The binder covers a mostly helical surface on the GST C-terminal domain of the stringent starvation protein A homolog from Coxiella burnetii. Hydrophobic side chains lie there among glutamates, arginines and other polar residues.

Target sequence: YPVARSRCRLLMYRIERNFYHSMKIIEEGTPKQAETEREFLTKELIELDPVFGEKTYFMNDDFTLVDCVMAPLLWRLPHLGVHVPPRAAKSMYKYKKLIFERESFKASLSESESEL

The binder is a nanobody, with three binding loops called CDR1, CDR2 and CDR3.

Starting sequence: EVQLVESGGGLVQPGGSLRLSCAASRFFLIAYSMYWVRQAPGKGLEWVSEIKLKGGSTKYPDSVKGRFTISRDNAKNTLYLQMNSLRPEDTAVYYCAAQSNRNSSYSDPGIDYRGQGTLVTVSS

In silico complex, binder last:
């Protein structure tokens, strides 16, 4: 159990360091920095698509806190101008549908996120 | 900016062992085929090991087969190379490298990301 919990925390940290860092650059950078970062984030999500397809949830058969970090990132992509082509990321979009339809995720949305 | 950082190099006697580490940032290491390559002084790059996403299969050239083992820890986003029975010929700068598995663009070079390298010196 301690090993599985430690692995979960490491994955959450990795998602924040990799993807949320990119999102911050898109929000706060120059237009050129933001566009370069949108392209980078799109590429990395497409490359990650097979990983979304290996398990029911992200890298796990059960829903974990890792999905709680991944789901808000995926929700914000369109608002950041990141448009991952669905045909290039079929498993990621299946995962999005699964996560976004959970009542706990819907309940966690802010009022402004819901209006988007 | 640097997205792969190698460490663990150093001076070792023939017959000794070293474990190299390669920490990935800004991307998920599991999404790529990962490689160790090396460059001996005055020589070109030589492929040393490969680990693929699917199945985790590994490959080695005959020059290191049985002595070197590539592995990865996906939660730590880290690639490893265990090097045993080291020889003077193994002296090189060792780089980890990542290559796209999807070939999704025709601008496909050989390598998407490469680190700055770590020096391994094998001498008596």
């Amino acid at each position: 159990y301690p090993v599985a919990r430690s692995r979960c925390r490491l994955l959450m940290y990795r998602i924040e360091r990799n993807f949320y860092h990119s999102m911050k650059i898109i929000e706060e950078g120059t237009p050129k920095q933001a566009e370069t970062e949108r392209e980078f984030l799109t590429k990395e999500l497409i490359e990650l698509d097979p990983v979304f397809g290996e398990k029911t949830y992200f890298m796990n058969d059960d829903f974990t806190l890792v999905d709680c970090v991944m789901a808000p990132l995926l929700w914000r992509l369109p608002h950041l101008g990141v448009h991952v082509p669905p045909r290039a990321a079929k498993s990621m979009y299946k995962y999005k549908k699964l996560i976004f339809e959970r009542e706990s995720f819907k309940a966690s949305l802010s009022e402004s996120e819901s209006e988007l | 900016e640097v997205q792969l950082v190698e460490s663990g190099g150093g001076l070792v006697q023939p017959g000794g062992s070293l474990r190299l580490s390669c920490a990935a940032s800004r991307f998920f290491l599991i999404a790529y085929s990962m490689y160790w390559v090396r460059q001996a002084p005055g020589k070109g790059l030589e492929w040393v090991s490969e680990i693929k996403l699917k199945g985790g299969s590994t490959k080695y050239p005959d020059s290191v087969k049985g002595r070197f083992t590539i592995s990865r820890d996906n939660a730590k986003n880290t690639l490893y190379l265990q090097m045993n029975s080291l020889r003077p010929e193994d002296t090189a700068v060792y780089y980890c490298a990542a290559q796209s598995n999807r070939n999704s663009s025709y601008s496909d070079p050989g390598i998407d990301y490469r680190g700055q390298g770590t020096l391994v010196t094998v001498s008596s």

Numbering runs sequentially along each chain and follows no antibody scheme. Every verdict on binding rests on a prediction, and structures and outcomes alike are computed rather than measured. Each mutant is compared with the parent sequence, meaning the best design so far.

## Positions 27 and 104

What happens on changing binder Phe27 to Leu and Ser104 to Gly? In CDR1, the Phe27 backbone hydrogen-bonds to target Asn18, while Ser104 in CDR3 has no lasting contact.

Prediction: The mutant scores below the parent sequence and cannot be placed reliably on the target. Leucine keeps the backbone, so the ring may matter, although glycine could also loosen CDR3.

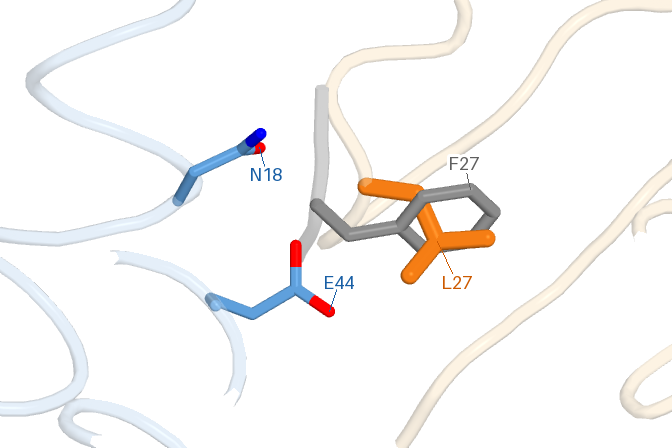
Binder Phe27 to Leu, with the old side chain gray, the new one orange, and target Asn18 and Glu44 blue. Only one of the repeated predictions is pictured each time, with dashes for its possible hydrogen bonds; some don't hold up in repeat predictions, and the text doesn't count them.

## Position 30

Binder Ile30 in CDR1 rests against target Val51. What follows from changing Ile30 to Pro?

Prediction: Predicted affinity falls sharply, and no dependable complex emerges. Proline restricts the backbone and lacks an amide hydrogen, so it may distort the loop as well as remove a hydrophobic contact.

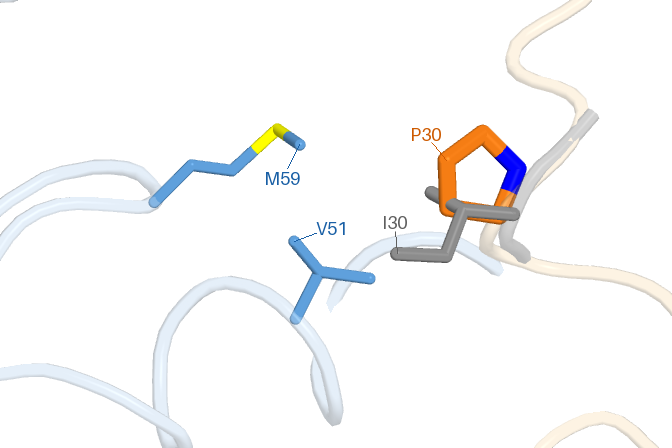
Binder Ile30 to Pro, overlaid on the parent pose near target Val51 and Met59.

## Position 53

Binder Leu53 in CDR2 leans on target Pro50. How does Leu53 to Gly fare?

Prediction: Predicted affinity rises, and this mutant becomes the parent sequence. Gly53 makes no stable contact, and binder Arg102 loses a hydrogen bond to the backbone of target Ile46. The contacts do not explain the gain; perhaps glycine relaxes the loop.

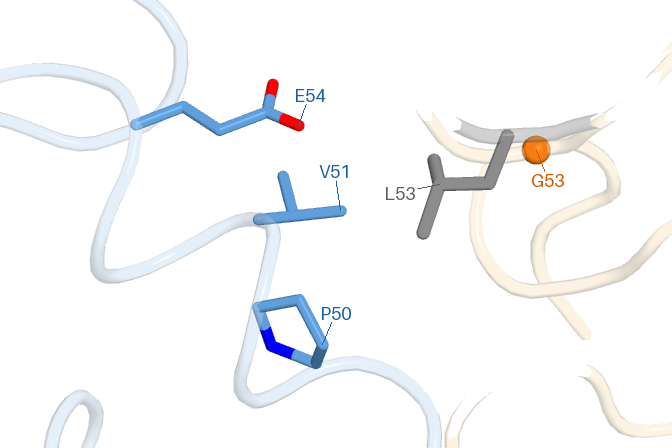
Binder Leu53 to Gly beside target Pro50, Val51 and Glu54.

## Positions 26 and 28

In CDR1, binder Arg26 forms a salt bridge with target Glu37, hydrogen-bonds to Ser22 and, through its backbone, Asn18, and touches His21 and Phe40. Binder Phe28 nestles among target Arg14, Ile15, Asn18, Phe19 and Leu48. What comes of Arg26 to Leu with Phe28 to Asp?

Prediction: The calculation strongly disfavors the pair and leaves the binding geometry uncertain. Losing a salt bridge or placing a charge in a largely hydrophobic pocket could each be responsible.

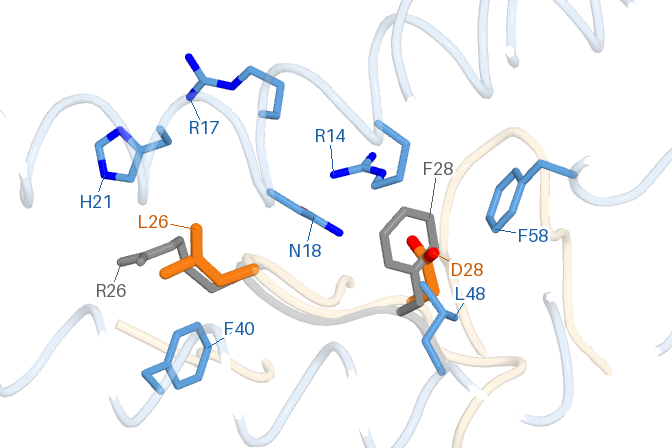
Binder Arg26 to Leu and Phe28 to Asp, overlaid on the parent pose near target Arg14, Asn18, His21, Phe40 and Leu48.

## Positions 26 and 102

Binder Arg26 pairs with target Glu37, and binder Arg102 in CDR3 now lies against target Pro50. What about Arg26 to Leu with Arg102 to Ala?

Prediction: Predicted affinity is much lower, with no reliable placement. The repeated loss of Arg26 suggests that its polar contacts matter, but neither mutant isolates that substitution.

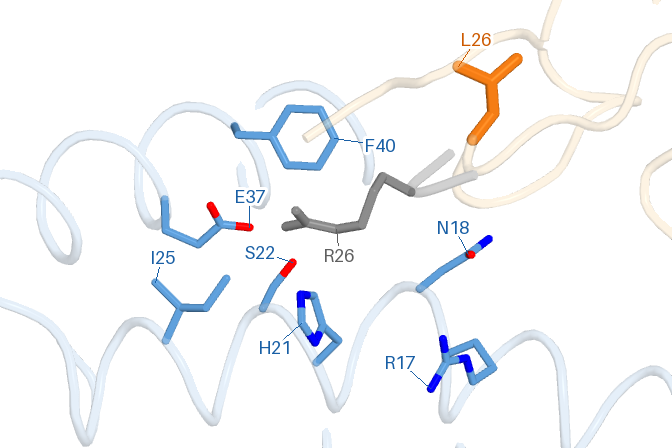
Binder Arg26 to Leu, overlaid on the parent pose near target His21, Ser22, Glu37 and Phe40.

## Position 101

Binder Asn101 in CDR3 only grazes target Glu47. What does Asn101 to Ser do?

Prediction: Predicted affinity is about the same, so the parent sequence stays. Serine also just brushes that glutamate, and one small polar side chain seems to serve as well as the other.

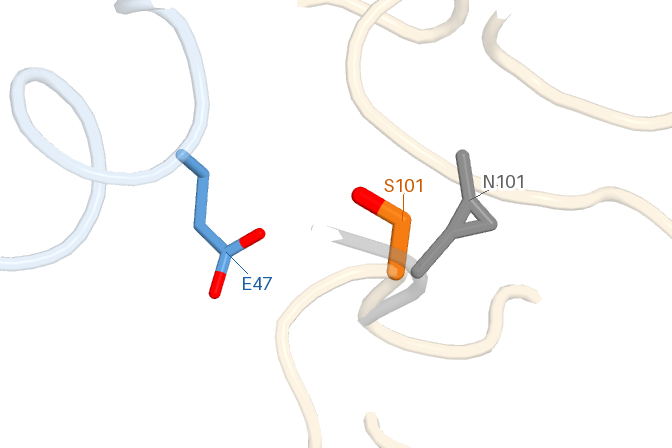
Binder Asn101 to Ser beside target Glu47.

## Positions 27 and 107

Binder Phe27 now touches target Glu44 while keeping its backbone bond to Asn18. Binder Ser107 in CDR3 has no regular partner. How do Phe27 to Tyr and Ser107 to Val fare together?

Prediction: The mutant scores far below the parent sequence, and its position on the target is unresolved. The added hydroxyl may fit poorly, or valine may alter CDR3; the effects cannot be separated.

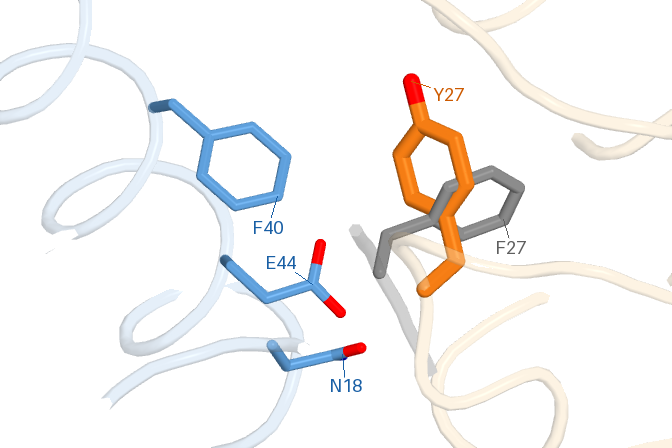
Binder Phe27 to Tyr near target Asn18, Phe40 and Glu44.

## Position 113

Binder Tyr113 in CDR3 hydrogen-bonds to target Lys43 and Glu44. What is the effect of Tyr113 to Ile?

Prediction: Predicted affinity falls. Isoleucine has no hydroxyl and holds no steady contact. Binder Tyr106 gains contact with target Ile46, but binder Arg26 leaves target His21, and binder Phe27 loses target Asn18 and Glu44. The tyrosine's bonds may therefore help seat CDR1 too.

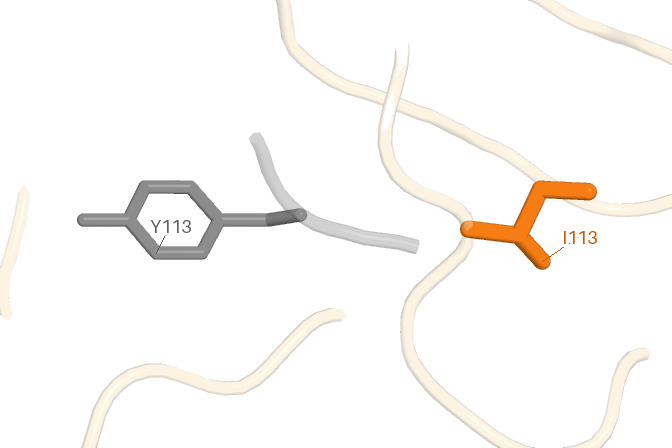
Binder Tyr113 to Ile, with the parent overlaid on the mutant's pose.

## Positions 26 and 100

The side chain of binder Arg26 bonds to target Ser22 and Glu37, while binder Ser100 in CDR3 hydrogen-bonds to target Glu47. What results from Arg26 to Phe with Ser100 to Thr?

Prediction: Predicted affinity falls steeply, leaving no trustworthy model of the complex. Phenylalanine cannot replace arginine's polar bonds, which is a plausible cause, though threonine's extra methyl could contribute.

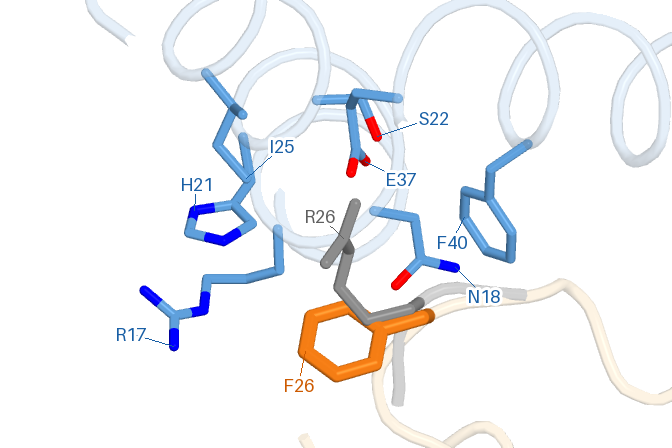
Binder Arg26 to Phe, overlaid on the parent pose near target His21, Ser22, Glu37 and Phe40.

## Positions 28 and 32

Binder Phe28 occupies the pocket around target Phe19. Binder Tyr32, also in CDR1, hydrogen-bonds to target Lys43 and Glu44 and lies against Glu44 and Glu47. What happens with Phe28 to Asp and Tyr32 to Arg?

Prediction: This pair is heavily disfavored by the calculation, which finds no convincing arrangement. Arginine might suit the glutamates, but it could repel target Lys43, and burying aspartate is probably costly.

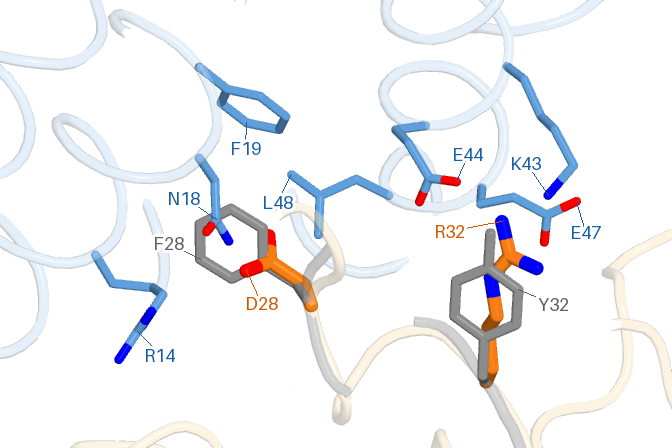
Binder Phe28 to Asp and Tyr32 to Arg, overlaid on the parent pose near target Phe19, Lys43, Glu44, Glu47 and Leu48.

## Position 101 again

Binder Asn101 still skims target Glu47. How does Asn101 to His compare?

Prediction: The mutant scores about level with the parent sequence and is not kept. Histidine bonds to target Glu47 through both backbone and side chain and touches Glu47 and Pro50, while binder Phe27 loses target Glu44. The cost of stripping water from polar groups may offset the new bonds.

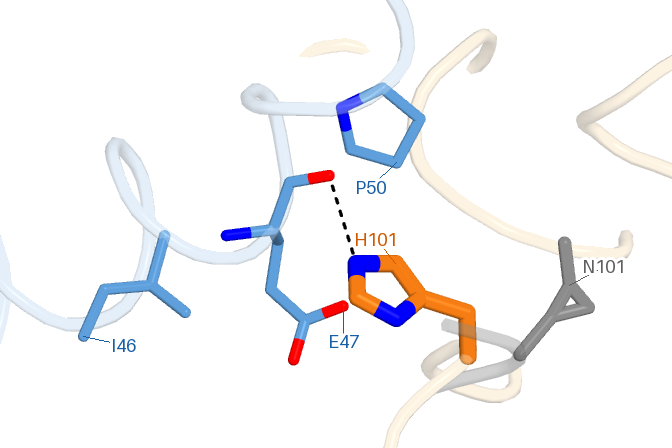
Binder Asn101 to His near target Ile46, Glu47 and Pro50.

## Positions 54 and 101

Binder Lys54 in CDR2 scarcely reaches target Glu54, and binder Asn101 scarcely reaches target Glu47. What follows from Lys54 to Val with Asn101 to Arg?

Prediction: Predicted affinity is higher, and both substitutions enter the parent sequence. Val54 sits against target Pro50, Val51 and Glu54. Binder Arg101 makes a salt bridge and a backbone hydrogen bond with target Glu47, bonds to the Ile46 backbone and touches Pro50. Binder Phe27 loses target Glu44, and binder Ser100 its bond to target Glu47. Either the new packing or the new polar bonds could account for the gain.

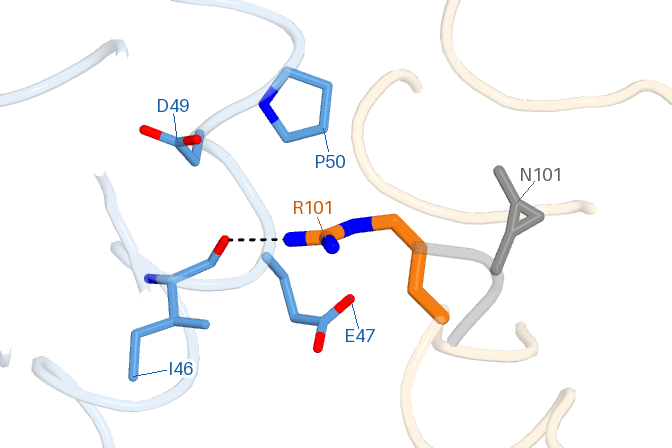
Binder Asn101 to Arg near target Ile46, Glu47, Asp49 and Pro50.

## Position 110

Binder Gly110 in CDR3 has no persistent contact with the target. What does Gly110 to Asp do?

Prediction: Predicted affinity is essentially unchanged, and glycine stays. Aspartate finds no partner either, probably because it lies away from the interface.

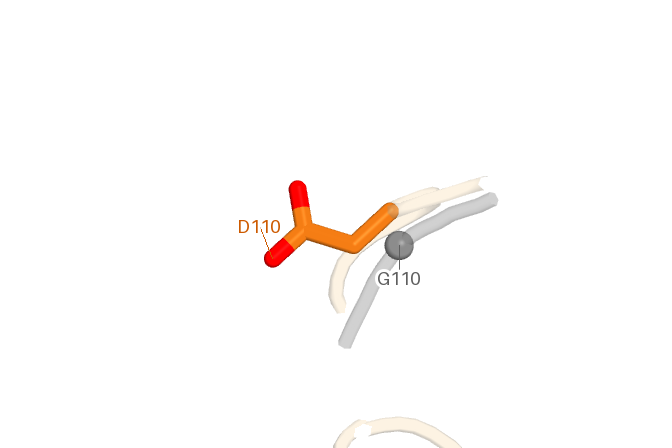
A close view of binder Gly110 to Asp.

## Position 102

Binder Arg102 now forms a salt bridge with target Glu47. How does Arg102 to Phe fare?

Prediction: The calculation favors the substitution, which is carried forward. The ring lies against target Ile46 and Glu47. Binder Ser100 regains its bond to that glutamate, while binder Arg101 loses its salt bridge and backbone bond to it. Nonpolar packing may be worth more here than charge pairs that compete with water.

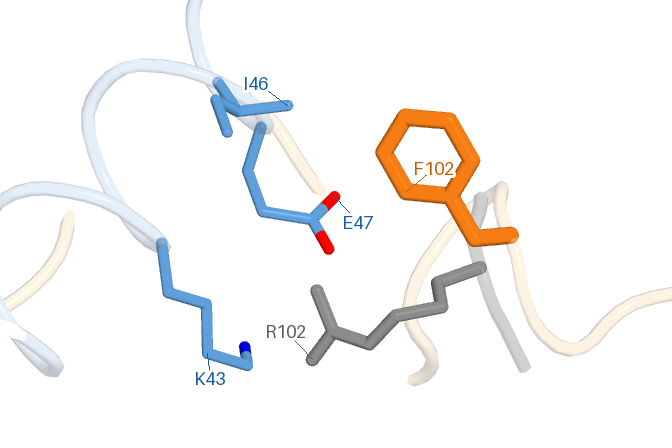
Binder Arg102 to Phe near target Lys43, Ile46 and Glu47.

## Position 26

Binder Arg26 still engages target Asn18, His21, Ser22, Glu37 and Phe40. What is the effect of Arg26 to Tyr alone?

Prediction: Predicted affinity is lower. Tyrosine keeps the backbone bond to target Asn18 and the contact with His21, and it touches and hydrogen-bonds to Arg17. These apparently fail to make up for losing target Ser22, Glu37 and Phe40.

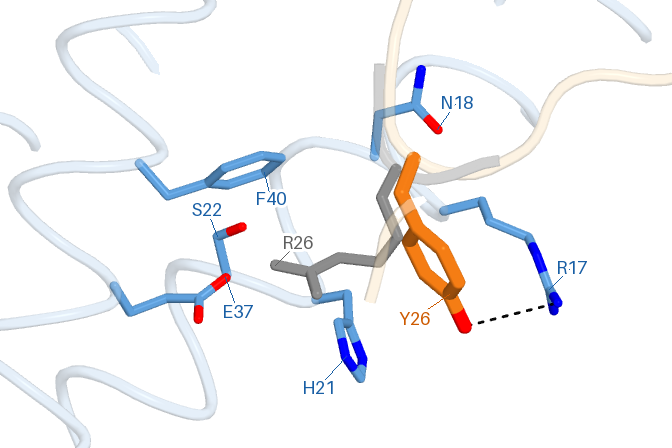
Binder Arg26 to Tyr near target Arg17, Asn18, His21, Ser22, Glu37 and Phe40.

## Position 28

Binder Phe28 is surrounded by target Arg14, Ile15, Asn18, Phe19, Leu48 and Phe58. What comes of Phe28 to Ala?

Prediction: The mutant scores far below the parent sequence, with no well-defined complex. Alanine adds no charge and would leave the pocket mostly empty, so the ring itself appears to be an anchor.

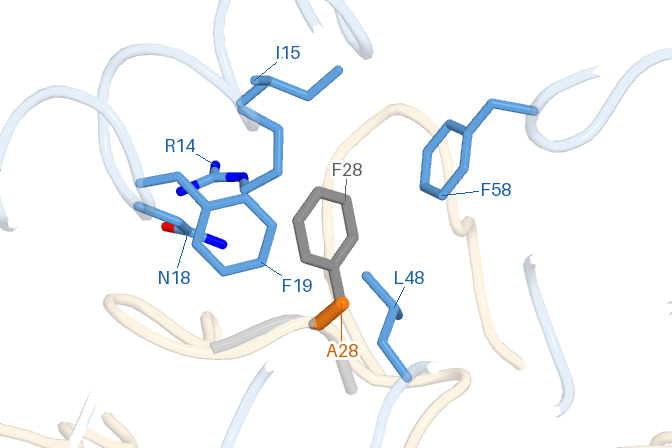
Binder Phe28 to Ala, overlaid on the parent pose near target Ile15, Phe19, Leu48 and Phe58.

## Position 102 again

Binder Phe102 rests on target Ile46 and Glu47. How does Phe102 to Leu compare?

Prediction: Predicted affinity holds roughly steady, and phenylalanine remains. Leucine touches only target Glu47, whose backbone gains a hydrogen bond from binder Arg101. A sizeable nonpolar side chain seems sufficient, aromatic or not.

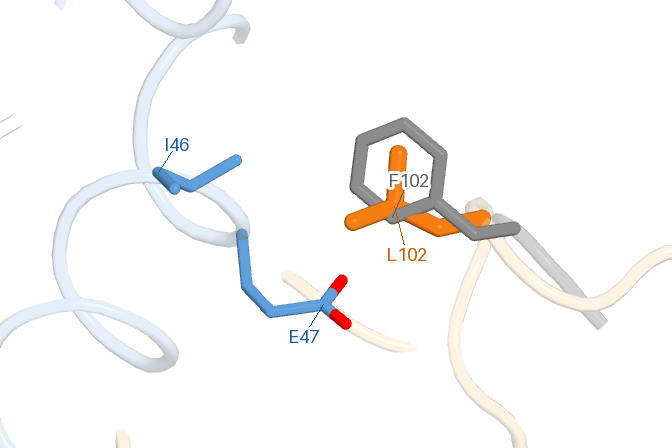
Binder Phe102 to Leu beside target Ile46 and Glu47.

## Position 27

Binder Phe27 now makes only glancing contact with target Asn18 and Glu44. What happens with Phe27 to Lys?

Prediction: Predicted affinity is far lower, and the binder's placement becomes uncertain. Such light contacts do not explain the loss. The ring may instead support the shape of CDR1, positioning its neighbors.

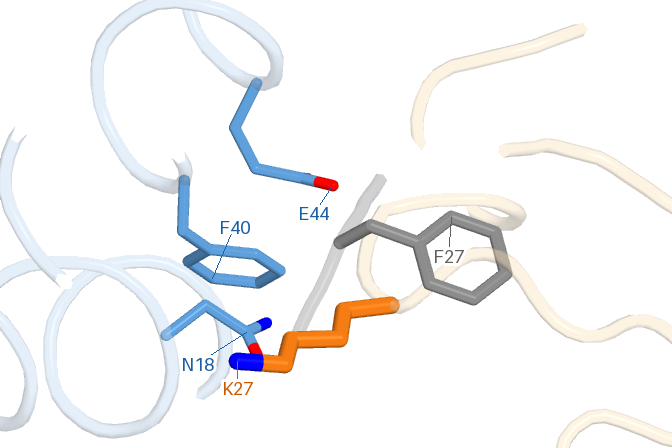
Binder Phe27 to Lys near target Asn18, Phe40 and Glu44.

## Position 33

Binder Ser33 in CDR1 has no consistent target contact. What does Ser33 to Asn do?

Prediction: The mutant scores above the parent sequence and replaces it. Asn33 has no consistent contact either, but binder Arg101 gains hydrogen bonding to target Glu47 involving the backbone of each. The benefit is probably indirect, perhaps through the positioning of CDR3.

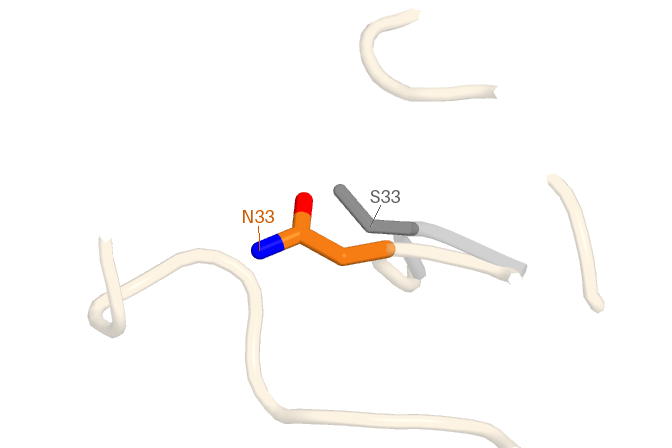
A close view of binder Ser33 to Asn.

## What the predictions favor

The best design carries Ser33 to Asn, Leu53 to Gly, Lys54 to Val, Asn101 to Arg and Arg102 to Phe. Its predicted affinity is far higher than that of the starting sequence, and its interface is modelled with confidence.

Final sequence: EVQLVESGGGLVQPGGSLRLSCAASRFFLIAYNMYWVRQAPGKGLEWVSEIKGVGGSTKYPDSVKGRFTISRDNAKNTLYLQMNSLRPEDTAVYYCAAQSRFNSSYSDPGIDYRGQGTLVTVSS

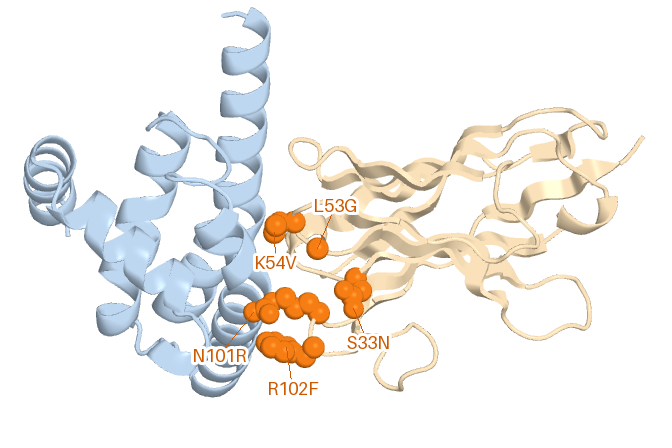
The whole final complex, with the target pale blue, the binder pale orange, and side chains that differ from the start as orange spheres.

The predictions favor a binder anchored by CDR1. Its Phe28 fills the pocket lined by target Ile15, Phe19, Leu48 and Phe58, its Arg26 reaches target Ser22 and Glu37, and its Ile30 covers target Val51. Phenylalanine is preferred at binder position 27 despite its modest contact. Binder Tyr32, Asp112 and Tyr113 supply polar partners for target Lys43 and Glu44, although only Tyr113 is tested alone.

Around target Ile46, Glu47, Pro50 and Val51, the calculation favors a binder with glycine at 53, valine at 54 together with arginine at 101, and a sizeable nonpolar residue at 102. Asparagine at 33 appears to help indirectly.

In the binder, the predictions argue against a small or charged residue at 28, proline at 30, lysine at 27, and substitutions that give up the side-chain bonds of Arg26 or Tyr113.